# Reading a minibinder interface on MsrA

The surface covered here belongs to peptide methionine sulfoxide reductase MsrA from Bacteroidota. It combines helices rich in aromatic side chains with a loop carrying charged and nonpolar residues. A three-helix, 67-residue minibinder lies across both.

Target sequence: MIEKIILAAGCFWSVQYKLSELNGVKNTTAVYAGGTKDNPTYEDVCSDTTGHAEAVLVEYDSSILPTASLIEYFFQIHDASQKDRQGPDIGSQYRSAIFYFNEEQRIVAEKVKIDTPKQNRYYRNLQIQTEILPAVKFFIAENYHQNYYKKKGY

Starting binder: MKLLEELAIFLKHIKEILEAFQVYDEYNSKKINPELQKKLKKLKKFFYKNPDAHNAYRFFYEIFKKR

Backbone model:
């Protein structure tokens, strides 16, 4: 079954690239999500006034890549203990978040978030900051952001 | 090959990218103050106008800060 979920884990250039390599992921789109401004530009989001995060809309076959496995990978590819930043990138646009499209995804996301410090040694003594929110509105980012690393030959 | 490409961009924008590393270190170690926030805002504006420079900054961040 093809499902959708939106994952924010810092710069969506690297997040989109990593997610697109997973077996069972059918499509990825760099998006802005979680904020209040409709149809934001990259400049708007960088102002840190819109509430939007850089994120990736993931379309995946859950029979090949279970939602729990996708979210476990999400926690592996960034430092979810950071608040309103990710590594070198400072601002709420780079925050960790999961935007779910249905209740089953919310339940799985909450369980994986709770279980991650028990299974992933990196988080053993860290507090995961990831927000788990409904996917209400999201906006496709400008074309030059899409598949940025793949276009550069990575 | 990728290193040489990123190094060329780094050198083209060396002043701004070195400032980005300084702002990052300052942000991590101290209380945020108005002058630091002003620097951060200017850097974000520069990076949104120069996305290849932003990518070069991240590339060398991984080399210098990783581990």
């Amino acid at each position: 079954m093809i499902e959708k979920i939106i994952l924010a884990a810092g710069c969506f250039w690297s997040v989109q690239y990593k997610l697109s390599e997973l077996n069972g992921v059918k499509n990825t789109t760099a998006v802005y999500a979680g904020g209040t401004k409709d149809n934001p530009t990259y400049e708007d989001v960088c102002s840190d006034t819109t509430g939007h995060a850089e994120a990736v809309l993931v379309e995946y076959d859950s029979s090949i890549l279970p939602t729990a496995s996708l979210i476990e990978y999400f926690f592996q590819i960034h430092d979810a203990s950071q608040k309103d930043r990710q590594g070198p990138d400072i601002g709420s646009q780079y925050r960790s978040a999961i935007f779910y499209f249905n209740e089953e995804q919310r339940i799985v996301a909450e369980k994986v978030k709770i279980d991650t410090p028990k299974q992933n040694r990196y988080y053993r003594n860290l507090q995961i900051q990831t927000e788990i929110l409904p996917a209400v509105k999201f906006f496709i980012a400008e074309n030059y952001h899409q598949n940025y690393y793949k276009k550069k030959g990575y | 090959m990728k290193l040489l490409e990123e190094l060329a961009i780094f050198l083209k924008h060396i002043k701004e990218i070195l400032e980005a590393f300084q702002v990052y270190d300052e942000y991590n170690s101290k209380k945020i103050n108005p002058e630091l926030q002003k620097k951060l805002k200017k850097l974000k504006k520069f990076f949104y106008k120069n996305p290849d420079a932003h990518n070069a900054y991240r590339f060398f961040y991984e080399i210098f800060k990783k581990r």

All structures and outcomes are computed, not measured, with each effect judged by comparing predicted interfaces. Every round makes one or two swaps in the binder and is compared with the parent sequence, the best design so far.

## The target's helices and central loop

Round 1. What does Y48E do in binder helix 2?

Result: Predicted affinity is about unchanged, and the parent stays. Glutamate rests against target Y42 and E43 as tyrosine did, despite bringing a negative charge close to E43. The ring appears dispensable.

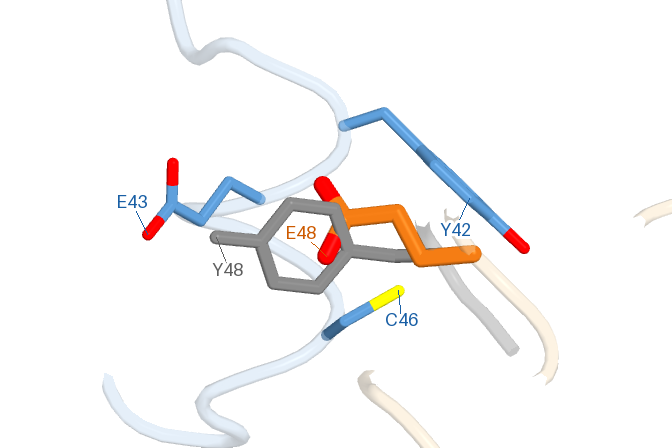
Y48E beside target Y42, E43 and C46, with the old side chain gray, the new one orange and target residues blue. Only one of the repeated predictions is pictured each time, with dashes for its possible hydrogen bonds; some don't hold up in repeat predictions, and the text doesn't count them.

Round 2. How does Y57F fare in helix 3?

Result: The predicted effect is negative. Both rings lie against target P88, so the contacts do not explain the loss, though the missing hydroxyl is the only chemical difference.

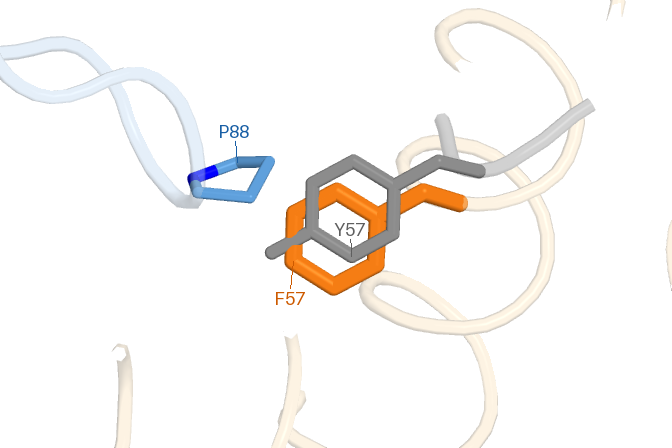
Y57F beside target P88.

Round 3. What follows from P51A in helix 3?

Result: Predicted affinity is much lower. Proline sits against target W13, while the alanine variant cannot be placed reliably. A lone methyl group may cover too little of the tryptophan.

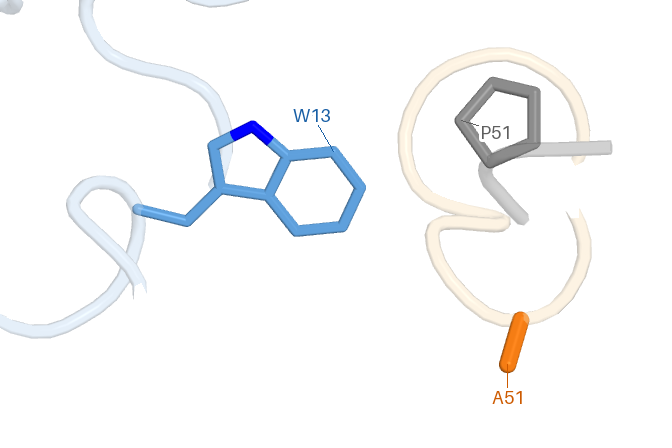
P51A near target W13, with the variant overlaid on the parent's pose.

Round 4. What about Y27N in helix 1 with K44R in helix 2?

Result: The pair underperforms badly in silico. In the parent, binder Y27 leans on target I90, and binder K44 hydrogen bonds to that residue's backbone. The variant has no dependable binding mode. Lost nonpolar surface or a poor fit for arginine's broader tip could be responsible.

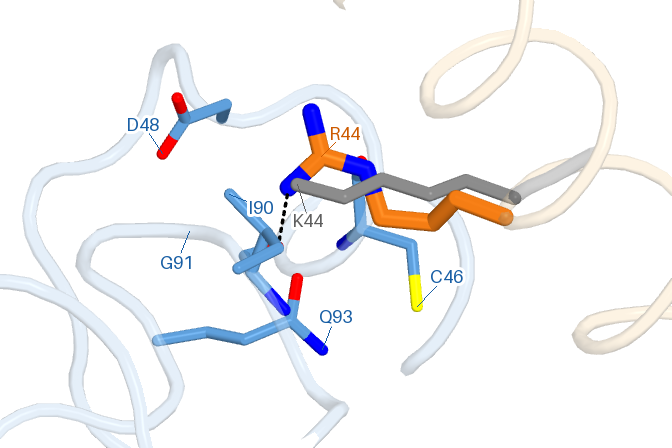
K44R among target C46, D48, I90, G91 and Q93.

Round 5. How do R58V and Y61L act together in helix 3?

Result: They are expected to reduce affinity sharply. Binder R58 touches target C11 and forms a salt bridge with D89, while binder Y61 covers target G87 and P88. The swaps remove both a charge and a flat ring, and the variant's placement is uncertain.

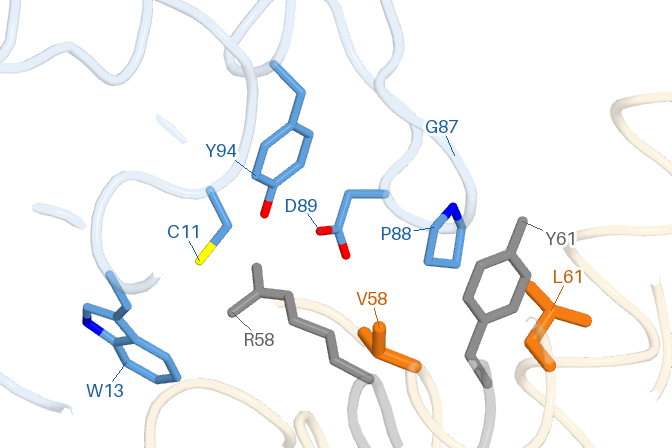
R58V and Y61L near target C11, W13, G87, P88 and D89.

Round 6. What happens with K2M and Y27W in helix 1?

Result: Predicted affinity is higher, and this becomes the parent sequence. Methionine keeps lysine's contact with target Y154, and tryptophan keeps tyrosine's with target I90. Both offer more nonpolar surface, a plausible benefit, but neither can be credited alone.

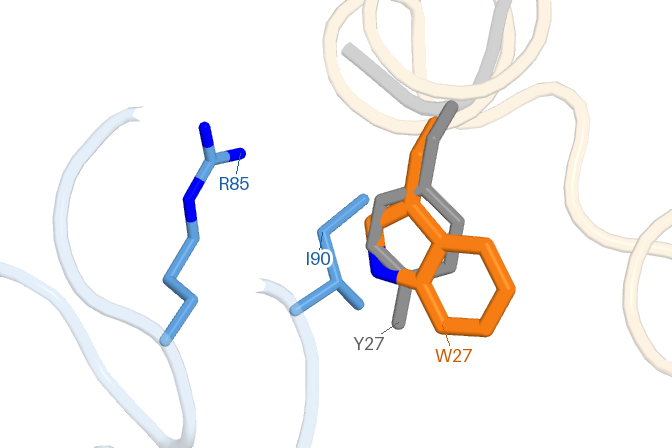
Y27W beside target R85 and I90.

## Around the target's P88 and I90

Round 7. What is the effect of Y24V in helix 1 with Y61D?

Result: The predicted effect is strongly negative. Binder Y24 lies against target R85 and P88, and binder Y61 against G87 and P88. Aromatic rings stack well on proline, and losing both may explain why no convincing complex emerges.

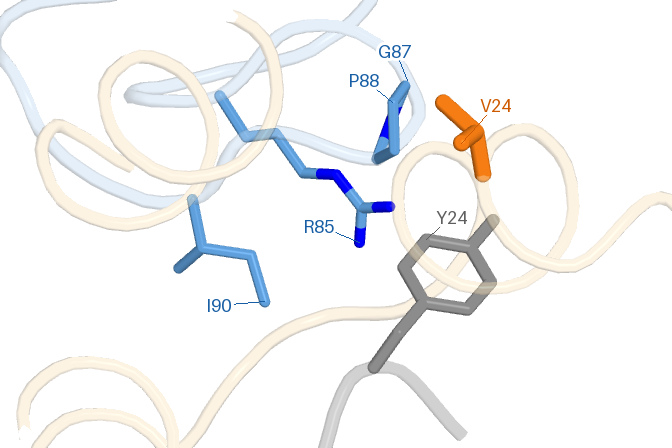
Y24V near target R85, G87, P88 and I90, with the variant overlaid on the parent's pose.

Round 8. How does L40Y in helix 2 combine with Y61E?

Result: Predicted affinity falls far below the parent's, with no trustworthy placement. Binder L40 normally meets target I90, where tyrosine might crowd the fit. Glutamate is also a doubtful cover for the uncharged target G87 and P88.

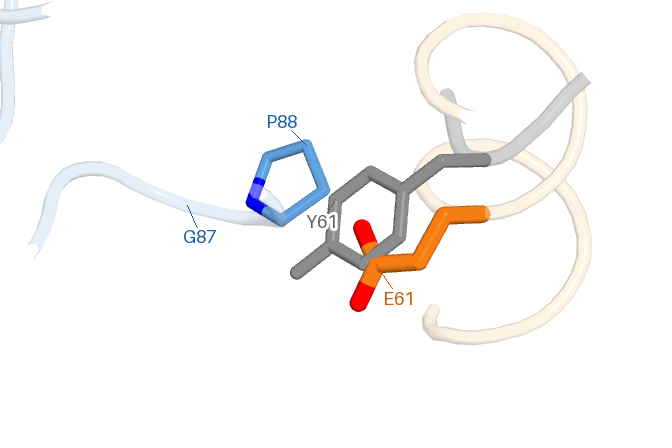
Y61E beside target G87 and P88.

Round 9. What comes of K44F with D52M in helix 3?

Result: A large reduction in affinity is expected. Binder K44 hydrogen bonds to target Q93 and the I90 backbone, while binder D52 hydrogen bonds to target Y148 and pairs with K152. The nonpolar replacements cannot reproduce these bonds, and the model finds no reliable arrangement.

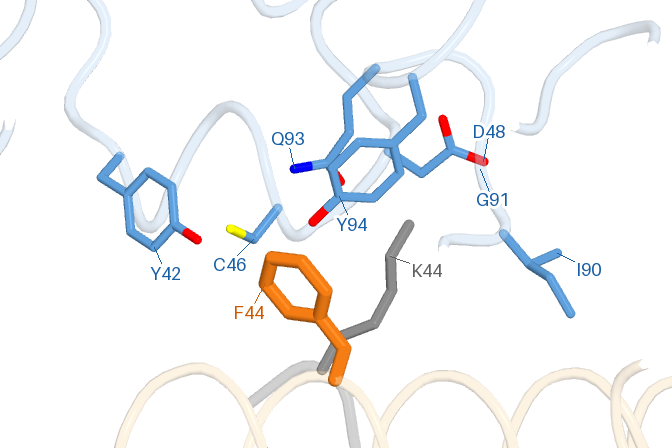
K44F near target I90, G91, Q93 and Y94.

Round 10. What about R58K with Y61H?

Result: This variant underperforms heavily in silico and is not docked with confidence. Lysine keeps the charge but may not match arginine's fit against target C11 and D89. Histidine offers target G87 and P88 a smaller, more polar ring. Either change could account for the loss.

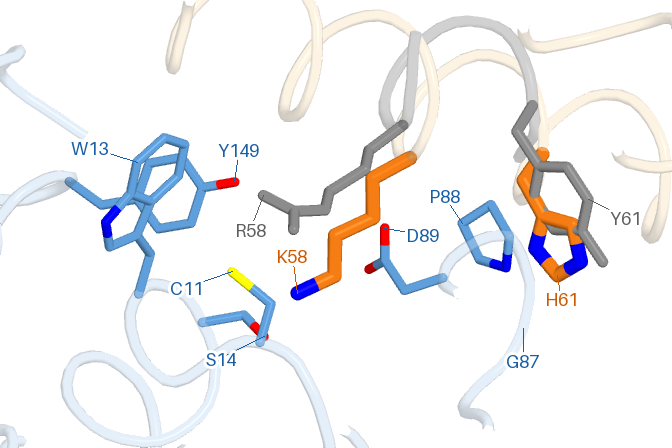
R58K and Y61H near target C11, G87, P88 and D89, with the variant overlaid on the parent's pose.

Round 11. How do Y24N and Y61F compare with the parent?

Result: Predicted affinity is lower. Phenylalanine still covers target G87 and P88, but asparagine loses tyrosine's hold on R85 and P88. The backbones of binder E26, W27 and S29 gain hydrogen bonds to target R85, while binder M2 leaves target Y154 and W27 leaves I90. Helix 1 appears to shift.

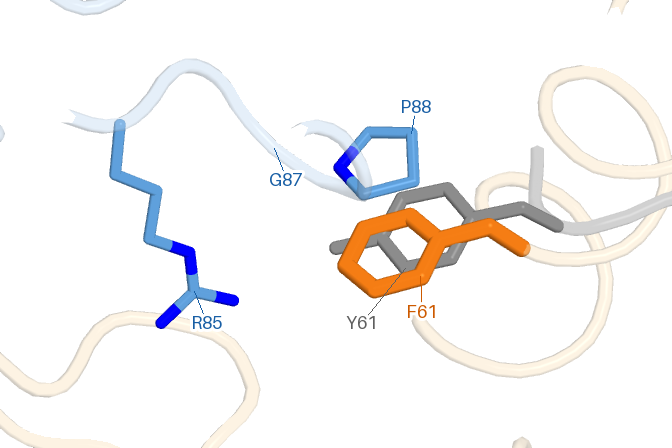
Y61F beside target R85, G87 and P88.

Round 12. What do Y24Q and Y57R do together?

Result: Their predicted effect is severely negative, leaving the binder's position unresolved. Both swaps remove rings from target P88. In this parent, binder Y57 also hydrogen bonds to the P88 backbone, which suggests a role for the hydroxyl removed in round 2.

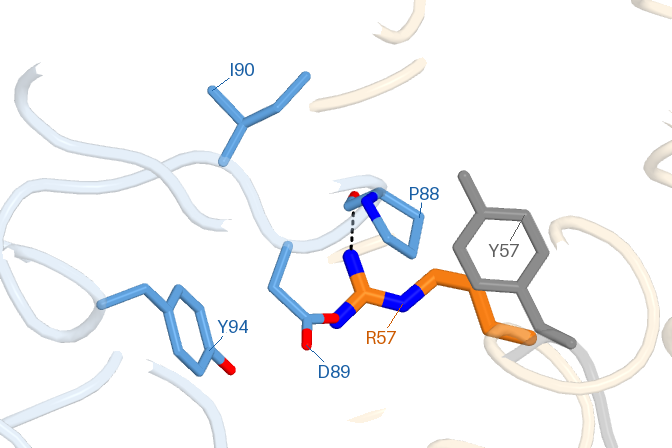
Y57R near target P88, D89, I90 and Y94.

## The aromatic patch and neighboring polar contacts

Round 13. What does N55L do in helix 3?

Result: It is expected to reduce affinity. Asparagine both touches and hydrogen bonds to target Y149. Leucine contacts Y149 and reaches Y154, but the extra packing apparently does not repay the lost bond.

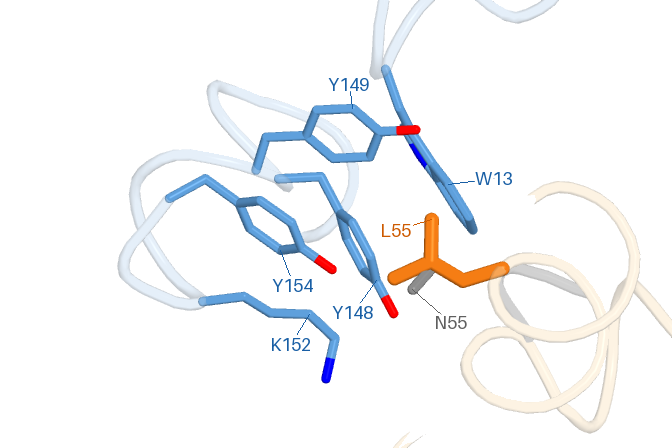
N55L among target W13, Y148, Y149, K152 and Y154.

Round 14. How does D25K in helix 1 fare with Y48A?

Result: The pair outperforms the parent in silico and is carried forward. Binder position 25 makes no lasting target contact before or after. Alanine gives up tyrosine's hydrogen bond to target E43 but still touches Y42, E43 and C46. Target K152 trades its salt bridge with binder D52 for one with binder E6. Binder N55 gains contact with target Y148, and binder Y24 loses target R85. The binder may be settling differently, though the two swaps cannot be separated.

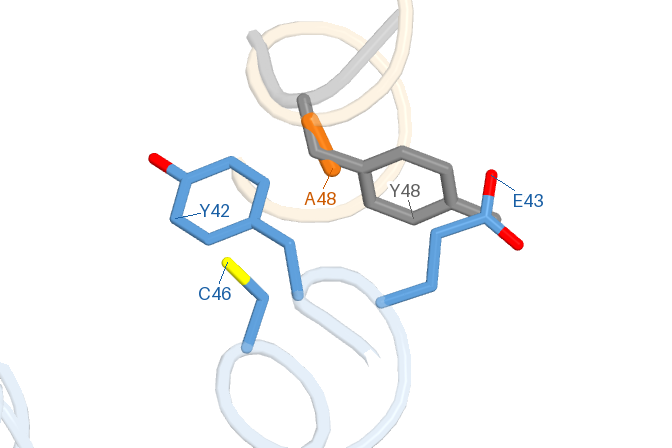
Y48A beside target Y42, E43 and C46.

Round 15. What happens with A48F?

Result: Predicted affinity is lower. Phenylalanine keeps alanine's contacts with target Y42 and E43 but loses C46, and target K152 switches from binder E6 back to D52. This single swap suggests that alanine permits a closer fit than a ring does.

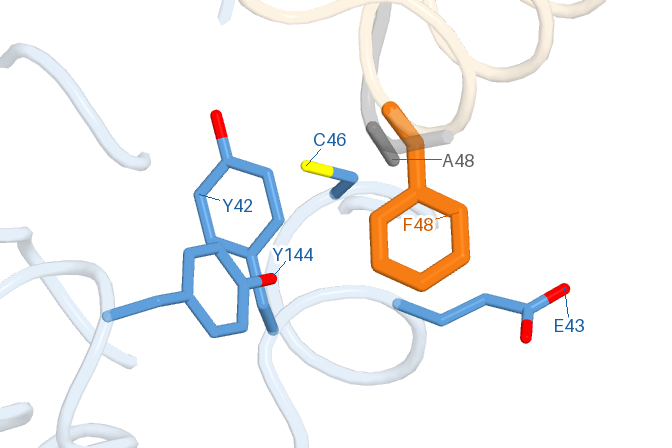
A48F near target Y42, E43, C46 and Y144.

Round 16. What follows from H54V and Y57K in helix 3?

Result: The predicted effect is strongly negative, and no credible binding geometry is found. Valine cannot make binder H54's hydrogen bond to target D89, and lysine lacks the ring that binder Y57 lays on target P88. Both swaps plausibly loosen the hold on the loop.

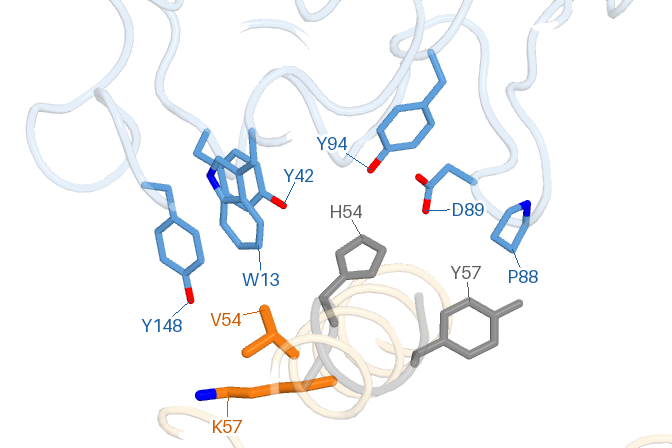
H54V and Y57K near target W13, P88, D89 and Y94.

Round 17. How do A48I and D52P act together?

Result: Predicted affinity is far lower. Isoleucine touches target E43 and C46 but loses alanine's contact with Y42. Proline only grazes target Y144 and Y148, without aspartate's hydrogen bond to Y148. Binder N55 gains a hydrogen bond to target Y154, while binder E6 loses its salt bridge to target K152. Added bulk at 48 or proline's strain on helix 3 may be the cause.

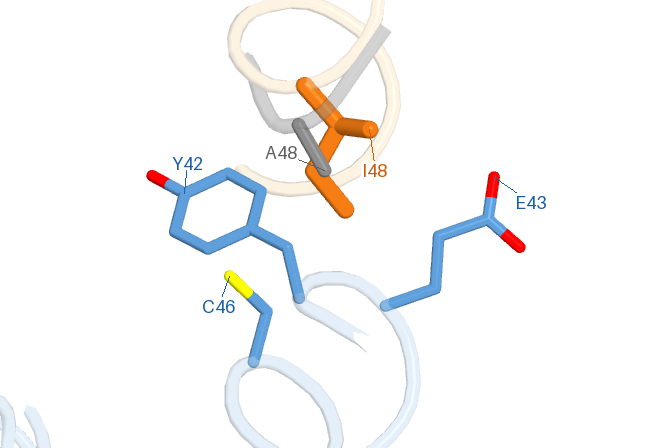
A48I beside target Y42, E43 and C46.

Round 18. What is the effect of P51L?

Result: The swap is expected to enhance affinity and joins the parent sequence. Proline touches target W13 and Y144, and leucine extends this to Y42 and H145. Together with P51A, this suggests that the aromatic patch rewards fuller nonpolar coverage.

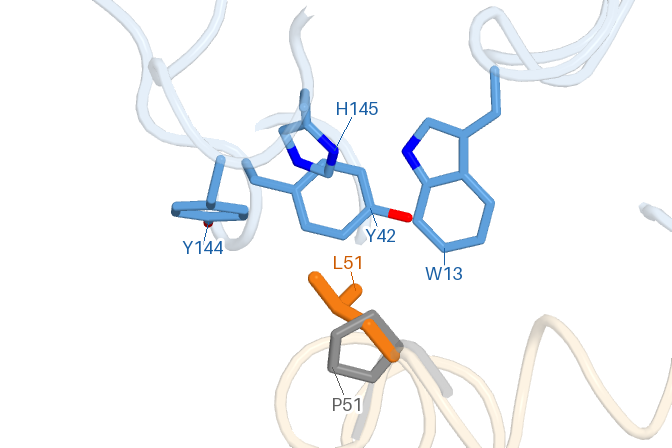
P51L among target W13, Y42, Y144 and H145.

Round 19. What about E6R in helix 1 with K44V?

Result: The variant underperforms by a wide margin in silico, and its contacts cannot be read reliably. Binder E6 only brushes target Y154 in this parent, whereas binder K44 bonds to target Q93 and the I90 backbone. Losing those bonds is a plausible cause, but the charge reversal at 6 may contribute.

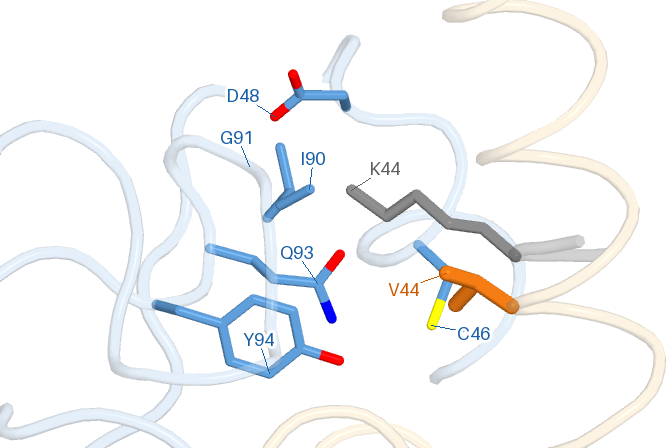
K44V near target I90, G91, Q93 and Y94, with the variant overlaid on the parent's pose.

## What this surface wants

The best design comes from round 18 and carries K2M, D25K, Y27W, Y48A and P51L. Its interface is modelled with confidence, and its predicted affinity is far higher than at the start.

Final binder: MMLLEELAIFLKHIKEILEAFQVYKEWNSKKINPELQKKLKKLKKFFAKNLDAHNAYRFFYEIFKKR

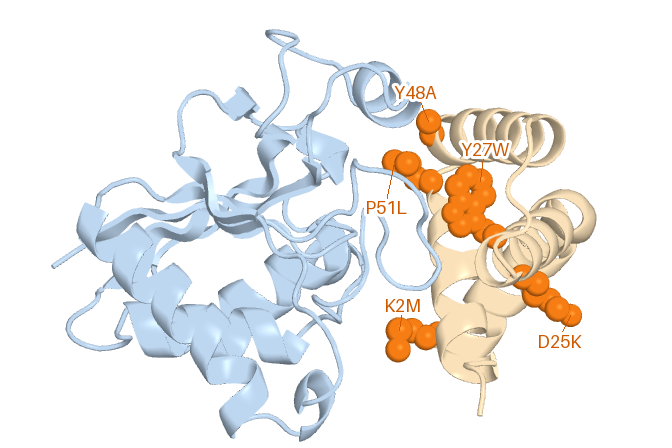
The final complex, with the target pale blue, the binder pale orange and side chains that differ from the start as orange spheres.

On the target's helices, the predictions favor leucine at binder 51 to cover W13, Y42, Y144 and H145. They also favor a small residue at binder 48 against target Y42 and C46, and asparagine at binder 55 to hydrogen bond with target Y149. Methionine at binder 2 meets target Y154, though its benefit is seen only together with Y27W.

On the loop, they favor binder tyrosines 24, 57 and 61 around target P88, with binder W27 and L40 against target I90. Polar side chains complete the fit: binder N28 bonds to target R85, binder K44 to target Q93 and the I90 backbone, and binder H54 and R58 to target D89. Apart from Y57, the evidence for these positions comes from paired swaps or modelled contacts alone, so their individual importance is less certain.

The predictions argue against alanine at binder 51, phenylalanine at 48 or 57, and leucine at 55. More broadly, they disfavor stripping rings from around target P88 or replacing the binder's polar links to the loop with nonpolar side chains.